The target was elongation factor 1-beta from the TACK group.

Target sequence: MSKVLIRIRILPTETSVDLKELASRISTALKGIADVIRTVEEPIAFGLSALIVDLVMDEREGGTYDIEQTLSSVDGIGELDIVRVSLLSGA

Starting minibinder sequence: NEEAKAKAREEYPQLKIRLEKILEHVRESGGKPSKALKKIARILWRSFEKISDKVSDKDVEEFEKLHEEIEERLDEIEEREEREREQ

Folding the sequences together gives this model.
Amino acid sequence: MSKVLIRIRILPTETSVDLKELASRISTALKGIADVIRTVEEPIAFGLSALIVDLVMDEREGGTYDIEQTLSSVDGIGELDIVRVSLLSGA
Amino acid sequence: NEEAKAKAREEYPQLKIRLEKILEHVRESGGKPSKALKKIARILWRSFEKISDKVSDKDVEEFEKLHEEIEERLDEIEEREEREREQ
């Protein structure tokens, strides 16, 4: 079936959160739900960085809700925004 | 312990500098309130809270005053924009 690319932007709860470790926790939490294909630390302002996560999953109802619910239990996520949802041609 | 206190002494100046830069930006721009600015200030506050018992009372007072001023200015900007939108 169709795949979707979802880009999410994550702000840590505090500056002591290691974004590489946070990315690992996110990838682990999403096993079986979505494939994390890319993580990037993006500077935002004032010496702080966000974590950008690109993931791919099967297109289905409630997919983004499932991502949000799964990641709600991950320590270190202060804010999570879905900034892009793109259909990928047929799989 | 002494290792935790040493890390706090290294971390606190960084948090304060970042907070001071936010305040400077808000003072200079007079600009639009930004959800990002409020979120960044909140992140810095939480970071400070984790080490606040390991820094001096003077440092705590200074950090709290900076954070309070930032929040006040951001609220004032939001209120001004709401009034302008109603005109």

All structures and shifts in binding described here were computed, and none was checked by experiment.

The first variant changed the binder by R18Y and was expected to be a weaker binder than the starting design. In helix 1, R18 had rested against target F46 and G47 and hydrogen-bonded to their backbone. With tyrosine, the binder could not be placed reliably, perhaps because a rigid ring suited that loop poorly.

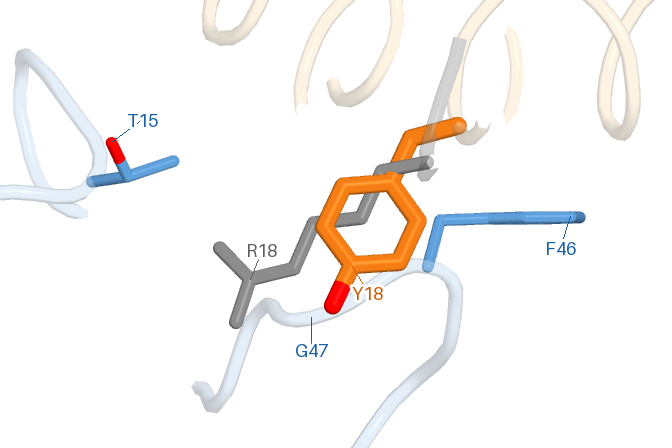
R18Y beside target T15, F46 and G47, with the old side chain gray, the new one orange and target residues blue. These views use one predicted model apiece and draw its polar contacts as dashes; the text goes by what most predictions agree on, which may be fewer bonds.

R42E, in binder helix 2, left predicted binding about the same. R42 had only grazed target E79, and the glutamate found no lasting partner, so there was apparently little to lose.

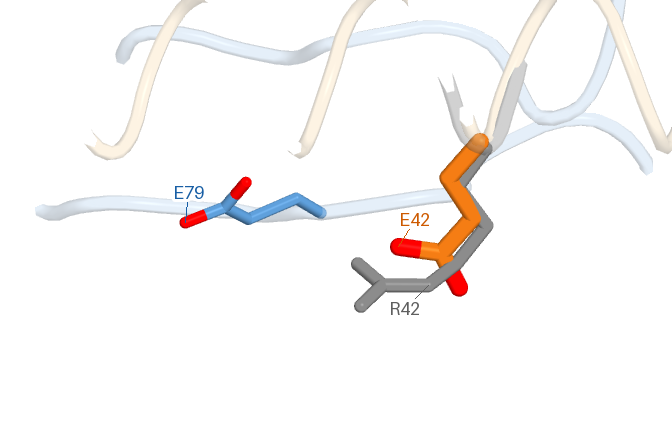
R42E with target E79.

With I22R in helix 1, the design was expected to be a weaker binder. I22 had packed against target F46, and the variant had no dependable binding arrangement. A charged side chain probably made a poor neighbor for that aromatic ring.

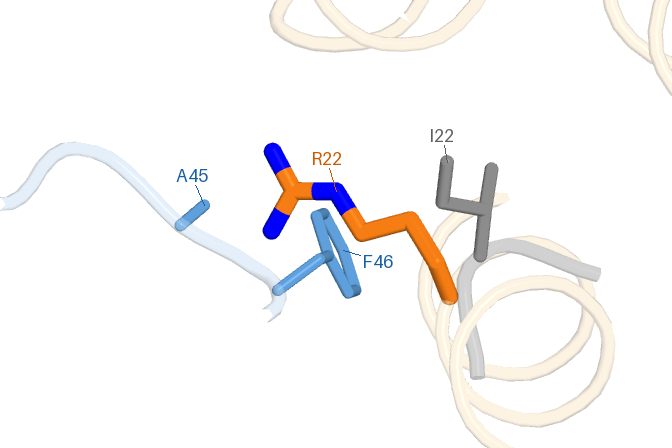
I22R, overlaid on the earlier design's pose, with target A45 and F46.

Next came K39N in helix 2, expected to bind about as well as the parent sequence. Binder K39 had touched target L11 and E79. Asparagine kept only L11, suggesting that the E79 contact was dispensable.

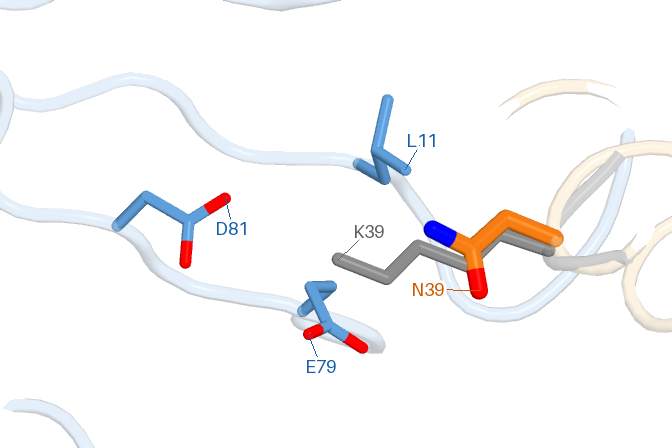
K39N near target L11, E79 and D81.

Pairing I43M with R46E in helix 2 gave a predicted weaker binder. I43 had nestled against target L11, E14 and L48, while binder R46 had brushed target T13 and E14. No reliable complex emerged. Disturbed packing or repulsion from E14 could have contributed, but the changes were not separated.

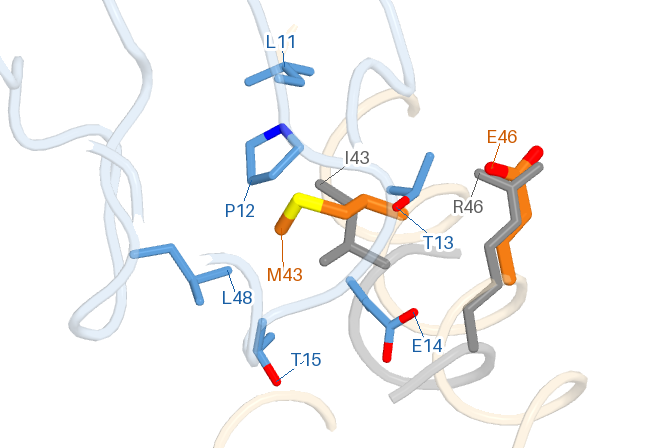
I43M and R46E amid target L11, T13, E14 and L48.

L37F and I43T, also in helix 2, were together expected to make a weaker binder. L37 had leaned on target F46, and I43 on target L11, E14 and L48. The variant's placement was uncertain. Phenylalanine added bulk and threonine removed nonpolar surface, and either might have spoiled the fit.

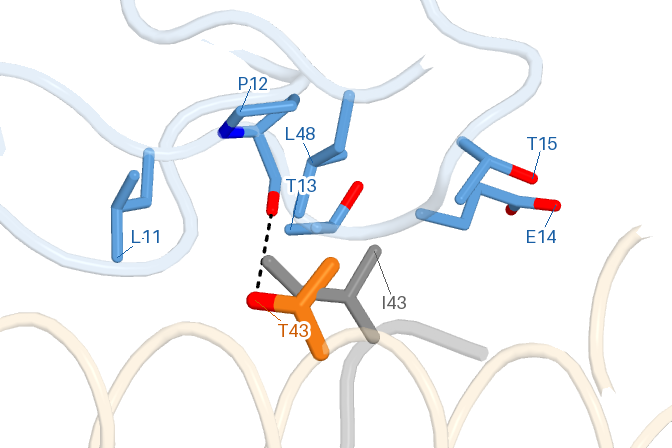
I43T with target L11, E14 and L48.

The helix 2 change L44A was expected to yield a weaker binder. Leucine had reached target L48, whereas the alanine variant did not dock convincingly, plausibly because a methyl group was too short to cover that residue. The starting design remained the parent sequence.

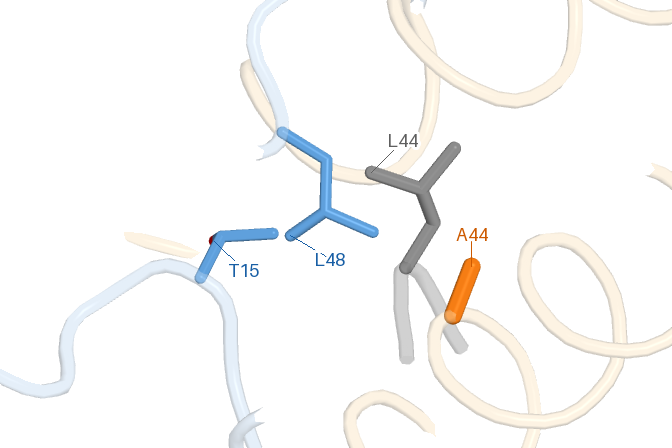
L44A next to target T15 and L48.

A variant combining K32L, in a binder loop, with R46N, in helix 2, was expected to be a much stronger binder. K32 had lacked a steady partner, but leucine joined the nonpolar packing around target F46. Where binder R46 had skimmed target T13 and E14, asparagine hydrogen-bonded to the T13 backbone. Either contact could have driven the gain, and both changes entered the parent sequence.

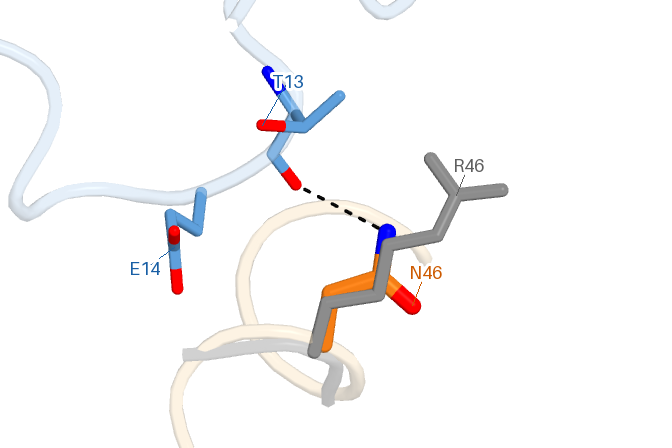
R46N beside target T13 and E14.

On that background, R18K was expected to give a comparable binder. The helix 1 arginine had contacted target F46, G47 and L48 and hydrogen-bonded to the F46 backbone. Lysine only brushed F46 and G47, so the hydrogen bond seemed unnecessary, at least with a flexible, positive side chain in place.

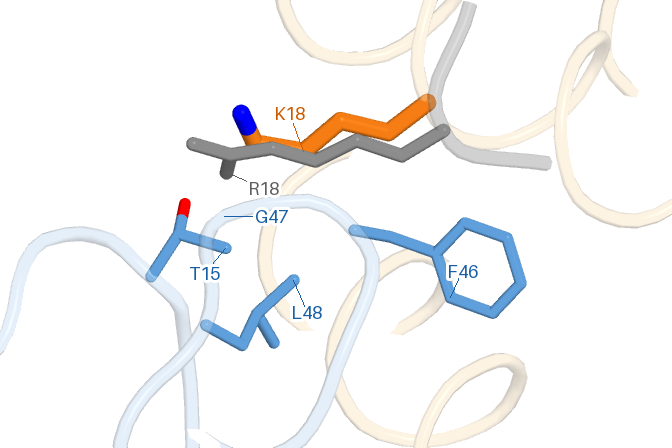
R18K with target T15, F46, G47 and L48.

L32S together with N46L produced what was expected to be a much weaker binder. Binder L32 had packed against target F46 and binder N46 had bonded to the target T13 backbone, and now no trustworthy arrangement was found. Serine offered little nonpolar surface and a leucine side chain could not hydrogen-bond, though each one's share of the loss was unknown.

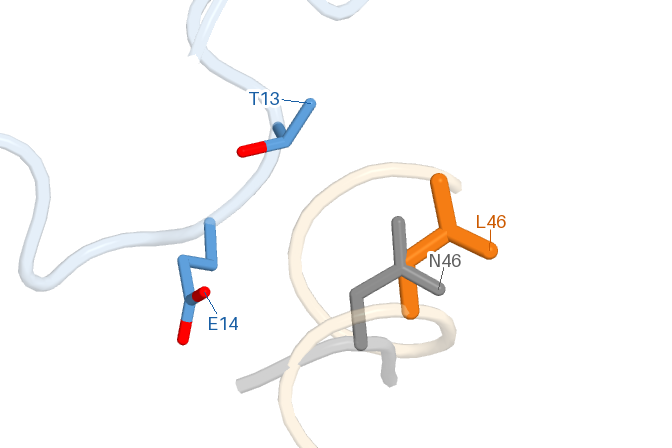
N46L near target T13 and E14.

E11D, in helix 1, made little difference to expected binding. Binder E11 had barely reached target T15, and the shorter aspartate made no persistent contact, consistent with a peripheral position.

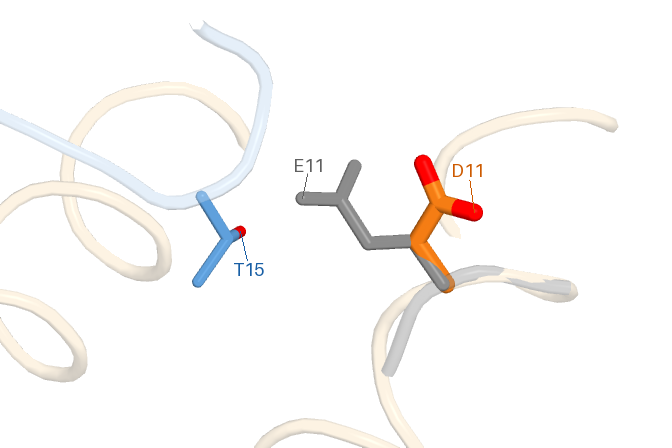
E11D with target T15.

For S47M in helix 2, the prediction was a much weaker binder. Serine had sat against target T15, hydrogen-bonding to both its backbone and its side chain. The methionine variant could not be positioned with confidence, probably because it lacked the hydroxyl and crowded a close fit.

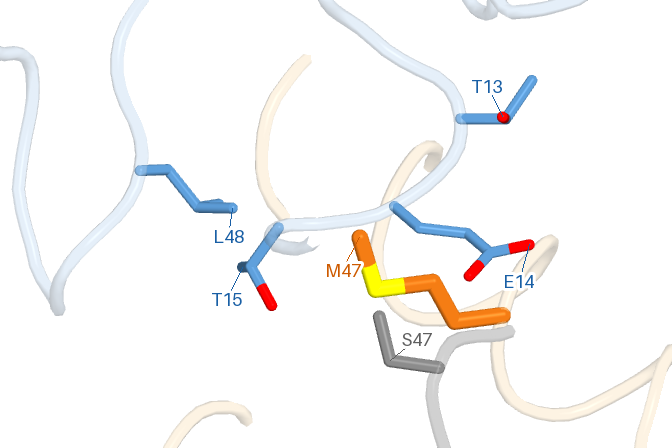
S47M among target T13, E14, T15 and L48.

A36E, also in helix 2, was expected to make a stronger binder. Alanine had made no stable contact, whereas glutamate formed a salt bridge with target R9. Meanwhile, binder K39 lost its salt bridge to target E79 and lay near the like-charged R9. The new pairing apparently outweighed those costs, and A36E joined the parent sequence.

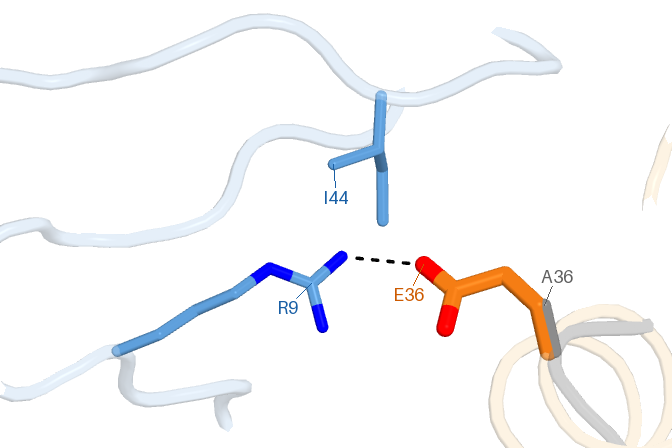
A36E beside target R9 and I44.

R18Y was then tried on this parent sequence, and the variant was expected to be a much weaker binder. Tyrosine still lay against target F46 and G47 but lacked arginine's hydrogen bond to the F46 backbone. Binder L32 also lost contact with target F46, as did binder I40 with target I44. Since lysine had been tolerated without the hydrogen bond, disruption of nearby packing by the ring seemed the likelier cause.

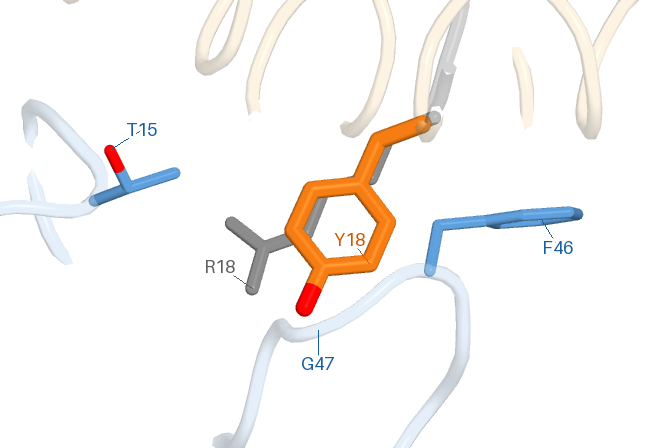
R18Y with target T15, F46 and G47.

With I40L in helix 2, a stronger binder was expected. Leucine touched target I44, F46 and L48, just as isoleucine had. Elsewhere, binder L44 regained contact with target L48, and binder K39 no longer sat close to target R9. Moving the side chain's branch point may have let the helix settle better, and the change was carried forward.

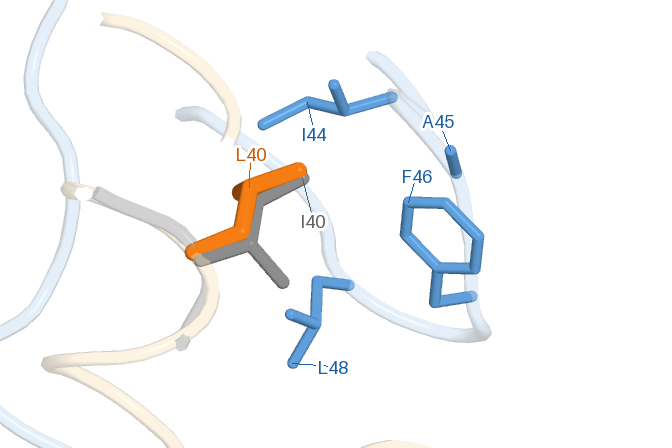
I40L amid target I44, A45, F46 and L48.

The helix 1 variant I17K was expected to be a binder of similar strength, and it was not kept. Neither isoleucine nor lysine made steady contact with the target. Binder R42 lost a salt bridge to target E79, with no evident cost.

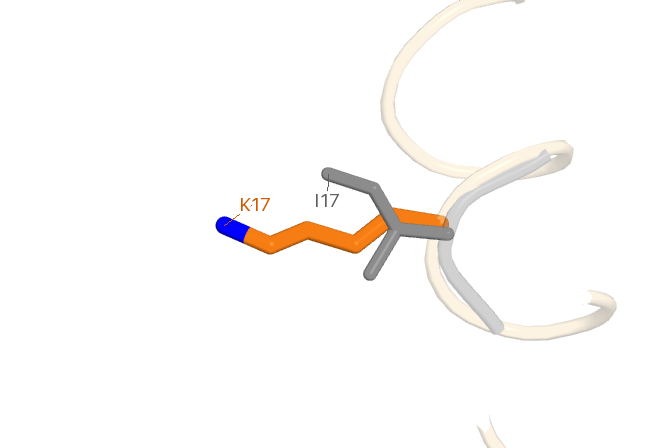
I17K, with no target residue close enough to be drawn.

The best design carried K32L, A36E, I40L and R46N. Its interface was modelled with confidence, and it was expected to be a much stronger binder than the starting design.

Final sequence: NEEAKAKAREEYPQLKIRLEKILEHVRESGGLPSKELKKLARILWNSFEKISDKVSDKDVEEFEKLHEEIEERLDEIEEREEREREQ

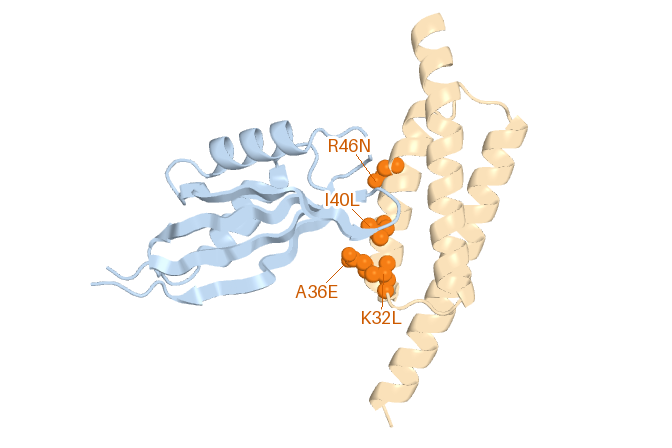
The final complex, with the target pale blue, the binder pale orange and side chains that differ from the start as orange spheres.

Taken together, the predictions favored a binder that surrounded target F46 and covered the neighboring strand residues with nonpolar side chains. Binder I22, L32, L37 and L40 met F46, joined by R18, K21 and H25. Binder L40 also reached target I44 and L48, binder L44 covered target L48, and binder I43 lay across target L11, P12, E14 and T15.

Around that packing, they favored short polar side chains facing the target loop, with binder N46 bonding to the backbone of target T13 and binder S47 to target T15. They also favored glutamate at binder position 36, opposite target R9, and a flexible, positive residue at binder position 18. Binder K39, R42 and K50 formed salt bridges with target D81, E79 and E14, respectively, although K39 and R42 had tolerated replacement in the starting design and K50 was never varied.

The predictions disfavored tyrosine at binder position 18, arginine at 22, shortening to alanine at 44 and methionine's bulk at 47. Replacing binder I43, or giving up L32 and N46, also looked best avoided, though that evidence came only from paired changes.